Residue replacements in a minibinder against a bacterial protein

Target, a bacterial protein annotated "signal peptide prediction": MSKLIPLSRRILAYIWASPYTLLGVTIGLLLGGQFRWFEGVIEIHSRRIANLLEGLWVPAMALTLGHVVFGHDGDALEMTRVHERVHVRQYERWGPAFVPAYLIYWWLLQRRGQDGYRENPFEIEAYEADTPQWH

Starting binder, 75 residues: DEEEEDMRAFIRYARRELGPRYDFSDDIYRRFFRENPRRGRIFLFFYRRFRERGLLDSPGHQLLRLLARELRELQ

The site on the target combined a largely nonpolar loop from L56 to M61, a helical stretch carrying D75, E78 and M79, a patch around D115, Y117 and R118, and the tail around W134. The binder met it mainly with its third and fourth helices. All structures and binding effects described here came from computation, and none was measured in a laboratory.

The first trial changed the binder's F to M at position 50, where the ring in the third helix had rested on target P59. Predicted affinity fell sharply, and the starting design remained the running best. The variant could not be placed reliably on the target. A flat aromatic face stacks well against proline, and flexible methionine was probably a poor substitute.

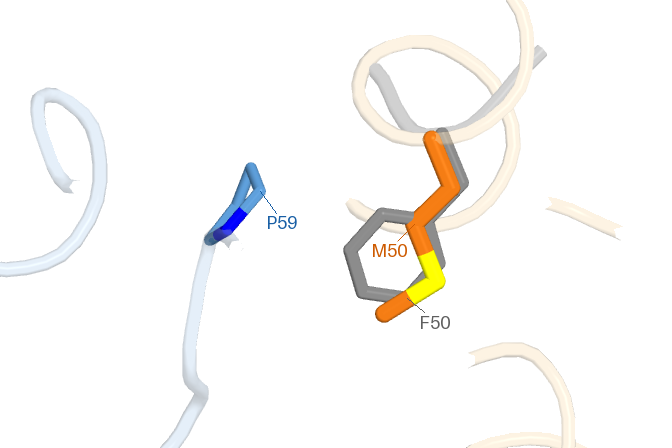
F to M at position 50 beside target P59, with the old side chain gray, the new one orange and target residues blue. Here and below, any dashes link polar atoms that lie close in one sampled model; the text follows the consensus of the predictions, so the two can differ.

Trial 2 replaced F with H at position 46, one turn earlier, where the ring had touched target P59, A60, M61 and H72. The modelled interaction got weaker. Histidine reached only M61 and H72, and binder R39 lost its hold on target D75 and M79, although binder L63 now met M61. The smaller, more polar ring seemed to cover this mostly nonpolar patch less well.

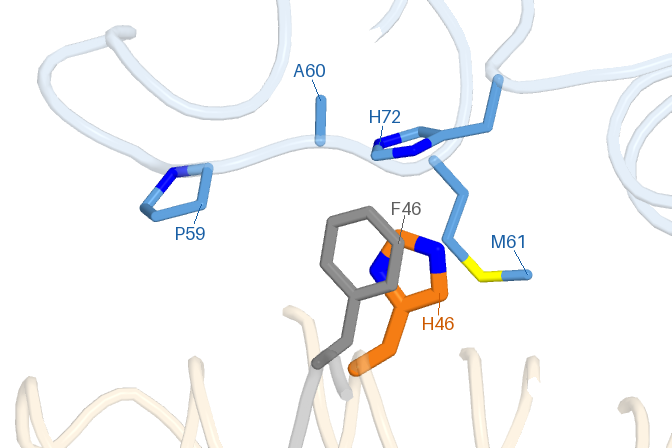
F to H at position 46, with target P59, A60, M61 and H72.

Trial 3 changed I to F at position 28, a second-helix residue with no steady contact with the target. The calculation disfavored it. Phenylalanine made no steady contact either, so the interface did not explain the loss.

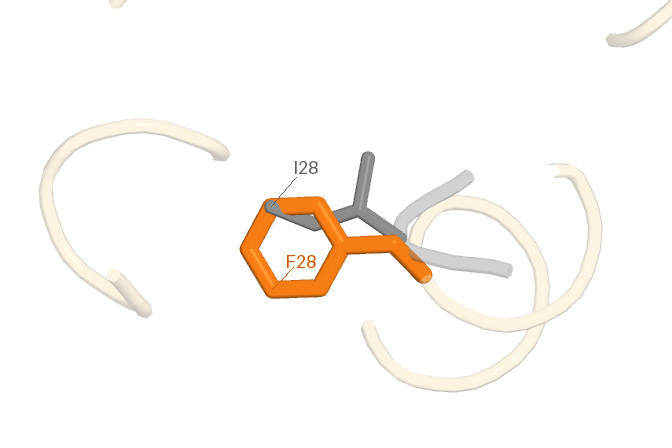
I to F at position 28, with no target residue near enough to draw.

Trial 4 combined R to Q at position 39, Q to L at position 62 and E to N at position 70. Binder R39 had formed salt bridges with target D75 and E78 and lain against M79. In the fourth helix, Q62 had hydrogen-bonded to target H83 and Y117 and touched Y127, while E70 had touched M79. The result was a predicted loss. Q39 kept only M79, L62 merely grazed its surroundings, and N70 had no steady partner. New contacts from binder I42 to target A76 and binder L63 to target M61 did not compensate. Losing the salt bridges was a plausible cause, though it was not isolated.

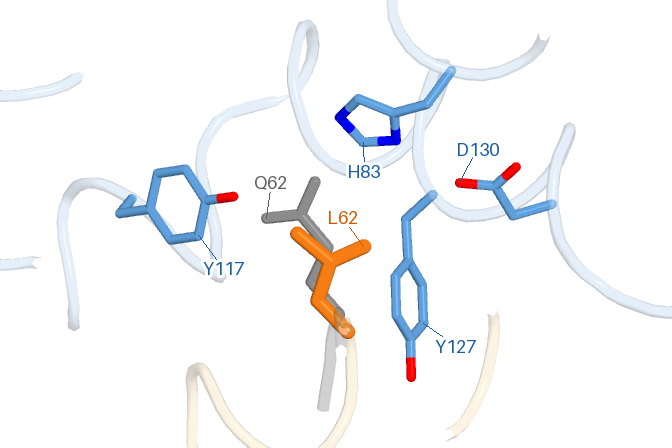
Q to L at position 62, with target H83, Y117, Y127 and D130.

Trial 5 paired I to W at position 42 with F to L at position 43. Both original residues had lain against target M61 and M79, and I42 also against D75. Predicted affinity fell. W42 touched M61, H72, A76 and M79, while L43 kept only M79. The binder also lost the salt bridge from R39 to target D75 and the hydrogen bond from Q62 to target H83. Tryptophan may have been too bulky, leucine too small, or both.

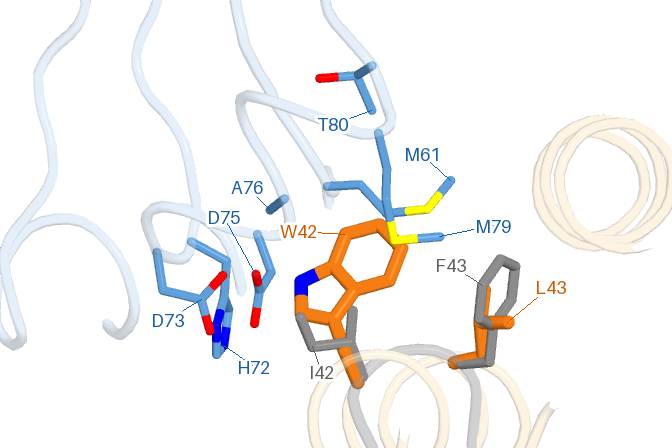
I to W at position 42 and F to L at position 43, with target residues including M61, H72, A76 and M79.

Trial 6 changed F to D at position 43, F to M at position 46 and F to L at position 50. Together these rings had covered target P59, A60, M61, H72 and M79. The calculation strongly disfavored the combination and gave no dependable binding arrangement. Removing a row of aromatic rings while putting a charge beside the target's methionines likely dismantled the nonpolar heart of the interface.

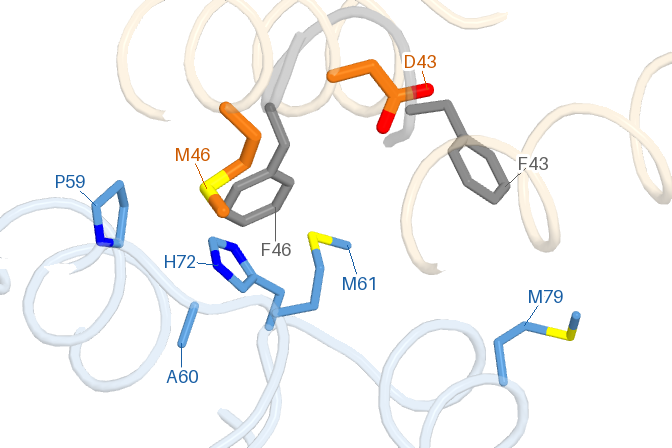
F to M at position 46 and F to D at position 43, with target P59, A60, M61, H72 and M79.

Trial 7 made the replacements R to Y at position 21, Y to Q at position 22 and Q to E at position 62. Binder loop residues R21 and Y22 had leaned on target W134, with Y22 also on P132, and Q62 had hydrogen-bonded to target H83 and Y117. The modelled interaction got much weaker, and the binder's position became uncertain. Loss of the ring at 22 or a poorly accommodated charge at 62 could have contributed, but the effects could not be separated.

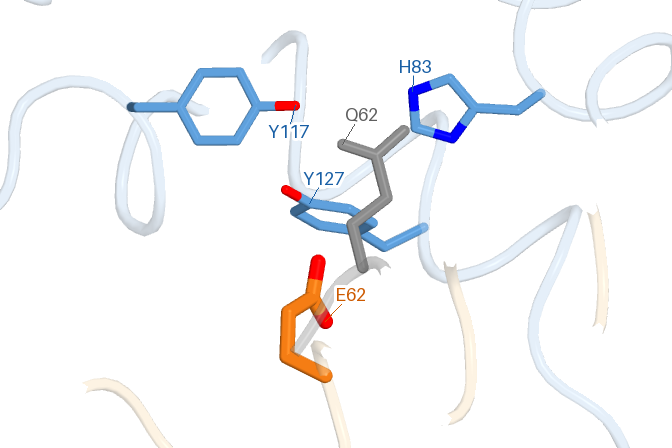
Q to E at position 62, overlaid on the running best's pose, with target H83, Y117 and Y127.

Trial 8 changed R to E at position 72, near the end of the fourth helix, where arginine had hydrogen-bonded to the backbone of target Q133. A large predicted loss followed, with no trustworthy model of the complex. Glutamate cannot donate a hydrogen bond to a backbone carbonyl, and its charge may also have suited a site rich in acidic residues poorly.

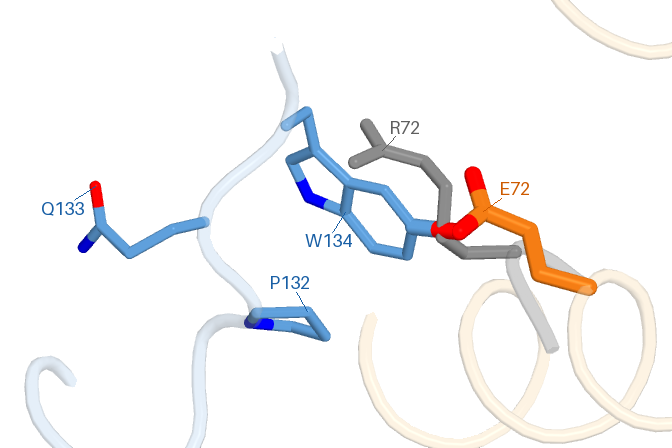
R to E at position 72, with target P132, Q133 and W134.

Trial 9 combined Y to P at position 22, D to P at position 23 and F to R at position 45. Binder Y22 had touched target P132 and W134, D23 had no steady partner, and F45 in the third helix had lain against target E54. Predicted affinity dropped steeply, and no convincing complex emerged. Consecutive prolines restrict the backbone and might have distorted the loop, though none of the replacements was tested alone.

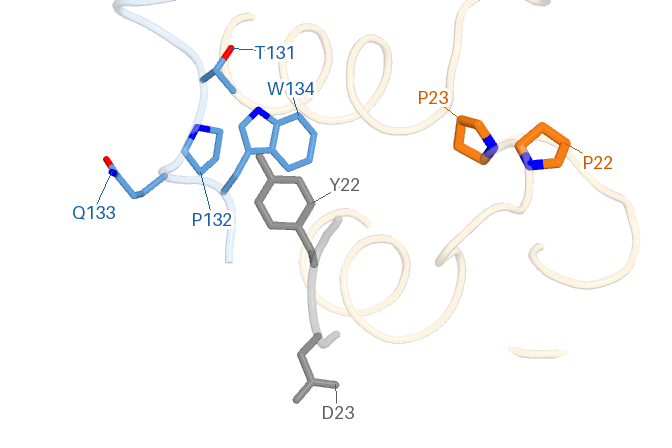
Y to P at position 22 and D to P at position 23, overlaid on the running best's pose, with target T131 to W134.

Trial 10 replaced R with Y at position 49, a third-helix residue that had only brushed target P59. The variant was heavily disfavored by the calculation and could not be positioned with confidence. So light a contact did not explain the result, although removing a positive charge near target E54 may have mattered.

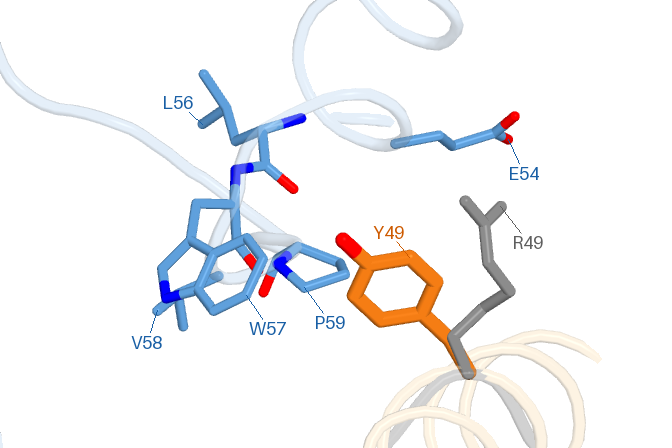
R to Y at position 49, overlaid on the running best's pose, with target E54 and L56 to P59.

Trial 11 took Y to P at position 22 and F to R at position 45, leaving binder D23 intact. The old rings had met the target's tail and E54, respectively. This was another large predicted loss without a reliable placement, so the proline at 23 was not needed for such a drop. Proline at 22 both removed a ring from target W134 and constrained the loop, making it a reasonable but unproven suspect.

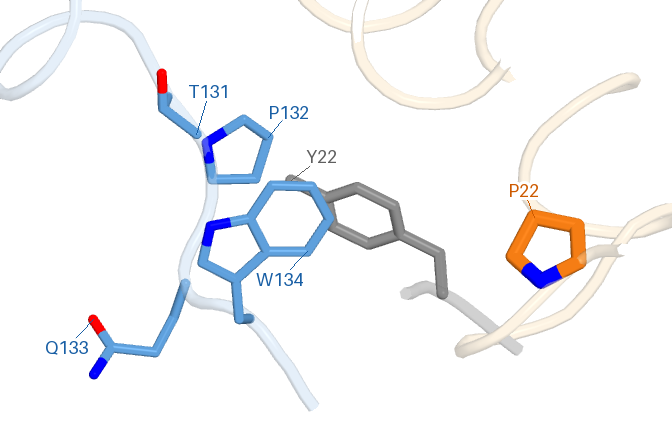
Y to P at position 22, overlaid on the running best's pose, with target T131 to W134.

Trial 12 changed R to H at position 21, where arginine had rested on target W134. Predicted affinity was essentially unchanged, and the replacement was not kept. Histidine made the same contact, suggesting that either flat group could lie against the tryptophan.

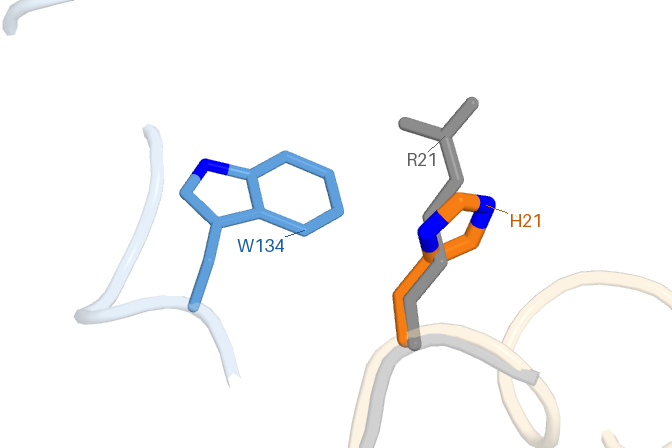
R to H at position 21, with target W134.

Trial 13 combined F to L at position 43, R to K at position 53 and P to K at position 59. Binder F43 had touched target M61 and M79, and R53 had hydrogen-bonded to the backbone of target L56 and W57 while lying on target P59. The binder's own P59, in the fourth helix, had touched target V58. The modelled interaction weakened greatly, leaving the arrangement unresolved. Lysine lacks arginine's broad hydrogen-bonding head, but the lost ring or proline could equally have been responsible.

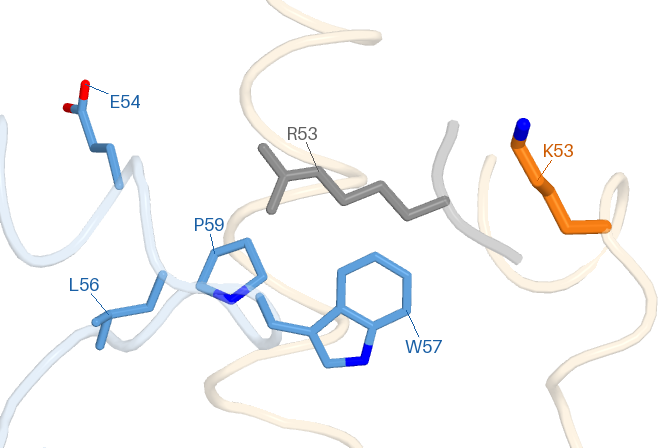
R to K at position 53, overlaid on the running best's pose, with target E54, L56, W57 and P59.

Trial 14 paired R to E at position 39 with D to E at position 57. Binder R39 had bridged to target D75 and E78, while D57, in a loop, had grazed target R118. The calculation disfavored the pair. E39 kept only the contact with target M79, and E57 still just grazed R118. Among other shifts, binder F43 lost target M61 and binder E70 lost target M79. Placing an acid beside the target's acids was the likelier cause, consistent with trial 4.

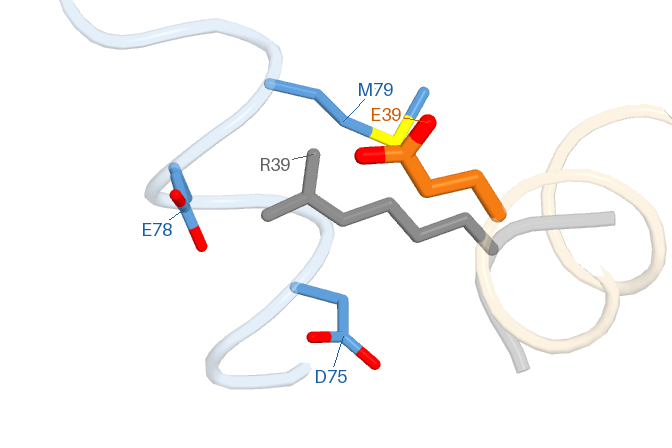
R to E at position 39, with target D75, E78 and M79.

Trial 15 changed I to L at position 42, where isoleucine had touched target M61, D75 and M79. Predicted affinity rose, and this variant became the running best. Leucine kept M61 and M79, left D75, and reached H72 and A76. Branching farther from the backbone probably fitted this hollow better, and leucine also favors helices. Tryptophan had reached the same residues in trial 5, so reaching them did not by itself ensure a predicted gain.

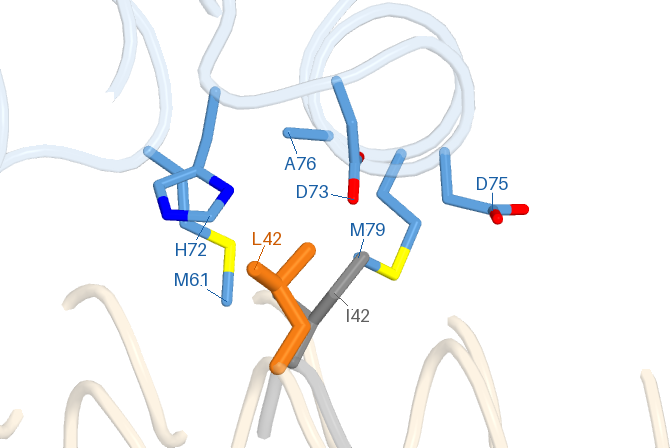
I to L at position 42, with target residues including M61, H72, A76 and M79.

Trial 16, built on the L42 design, combined F to R at position 45, Q to F at position 62 and L to M at position 74. Binder F45 had lain against target E54, Q62 had engaged target H83, Y117 and Y127, and L74 had no steady contact. The modelled interaction got stronger, and all three were carried forward. R45 formed a salt bridge with target E54, as did binder R49, while binder R53 gained a hydrogen bond to the E54 backbone. F62 gave up the hydrogen bonds but stayed against Y127, and M74 remained out of contact. Charge pairing around E54 was a plausible explanation, though not an isolated one. The result also pointed toward P22, rather than R45, as the trouble in trials 9 and 11.

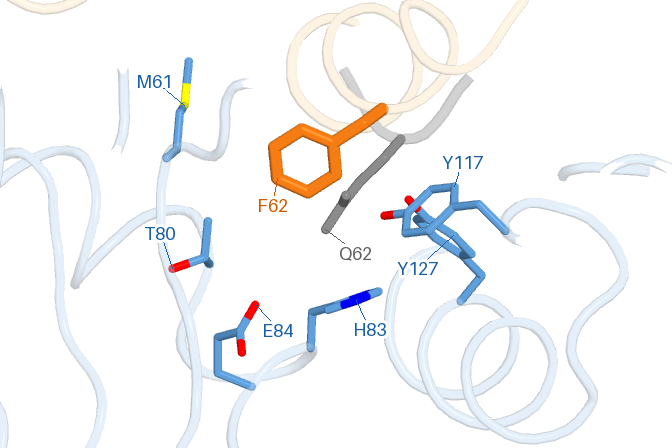
Q to F at position 62, with target residues including H83, Y117 and Y127.

Trial 17 changed L to F at position 18, R to E at position 38 and F to K at position 46. In the running best, first-helix L18 had touched target W134, R38 had bridged to target D75, and F46 had covered target E54, P59 to M61 and H72. Predicted affinity fell a long way. The binder shifted, with F18 still on W134 but E38 unpartnered. K46 touched M61 and H72 and hydrogen-bonded to the A60 backbone but left P59, and binder R39 lost its salt bridge to target E78. Weakening both the charge pairing and the aromatic cover probably outweighed the few new contacts.

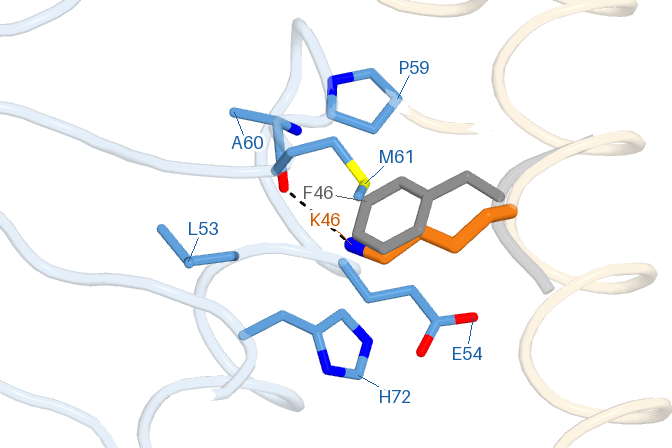
F to K at position 46, with target residues including P59, A60, M61 and H72.

Trial 18 replaced R with E at position 8, a first-helix residue without a steady target contact. The modelled interaction stayed about the same, and the running best was retained. E8 also had no partner, which probably explained the tolerance, although binder P59 lost a contact with target Y117.

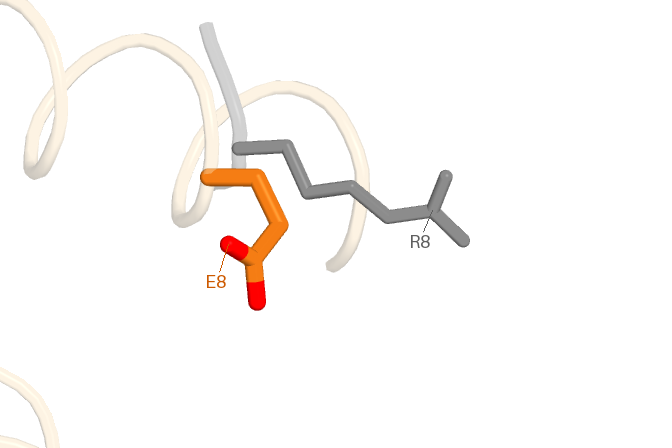
R to E at position 8, with no target residue near enough to draw.

Trial 19 paired D to E at position 57 with L to A at position 64. Binder D57 had only brushed target R118, and L64, in the fourth helix, had only brushed target W134. The pair brought a predicted gain and was kept. E57 made a backbone hydrogen bond to R118, while A64 had no steady contact. Binder E17 gained a salt bridge to R118, binder L55 met target V58, and F62 moved from target Y127 to E123. Binder R21 and R65 left W134. The smaller residue at 64 may have let the binder settle differently, but neither replacement was tested alone.

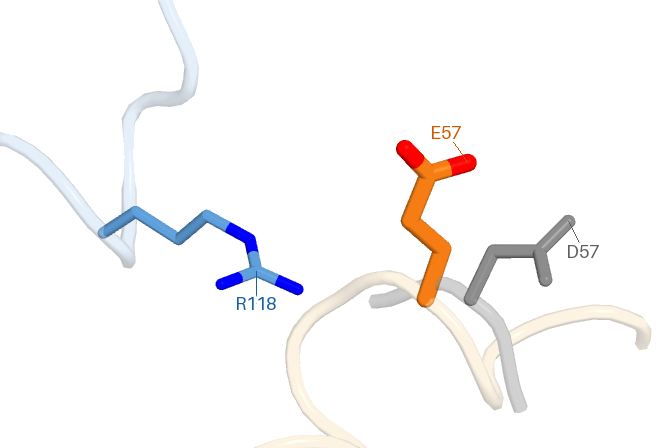
D to E at position 57, with target R118.

This design was the best overall, with a confidently modelled interface and far higher predicted affinity than the start. It carried L42, R45, E57, F62, A64 and M74.

Final binder: DEEEEDMRAFIRYARRELGPRYDFSDDIYRRFFRENPRRGRLFLRFYRRFRERGLLESPGHFLARLLARELREMQ

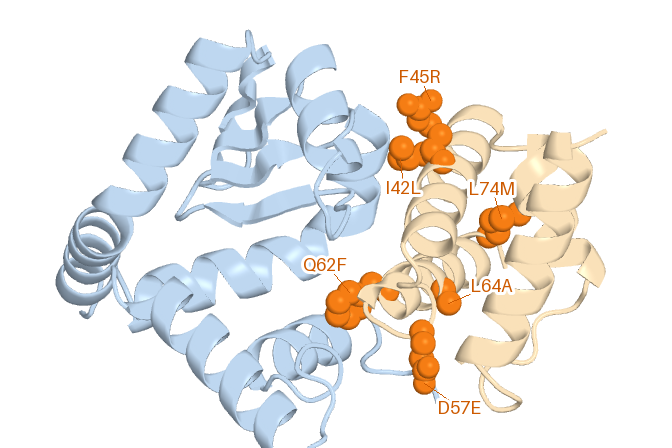
The whole final complex, with the target pale blue, the binder pale orange and side chains that differ from the start as orange spheres.

Overall, the predictions favored a nonpolar center on the binder's third helix, with leucine at 42 and phenylalanines at 43, 46 and 50 covering target P59 to M61, H72, A76 and M79. Around it they favored arginines: 38 and 39 facing target D75 and E78, 45 and 49 facing E54, 53 on the neighboring backbone, and 72 by the tail. The preferred design also kept Y22 against target W134 and approached target R118 through E17 and the backbone of E57. Support was most direct at binder positions 42, 46, 49, 50 and 72, where single replacements changed the outcome, while 8 and 21 tolerated the single replacements tried there. The predictions argued against removing the central rings, placing acids at 38, 39 or 72, putting proline at 22, or assuming that a residue with little target contact, such as I28 or R49 at the start, was free to change.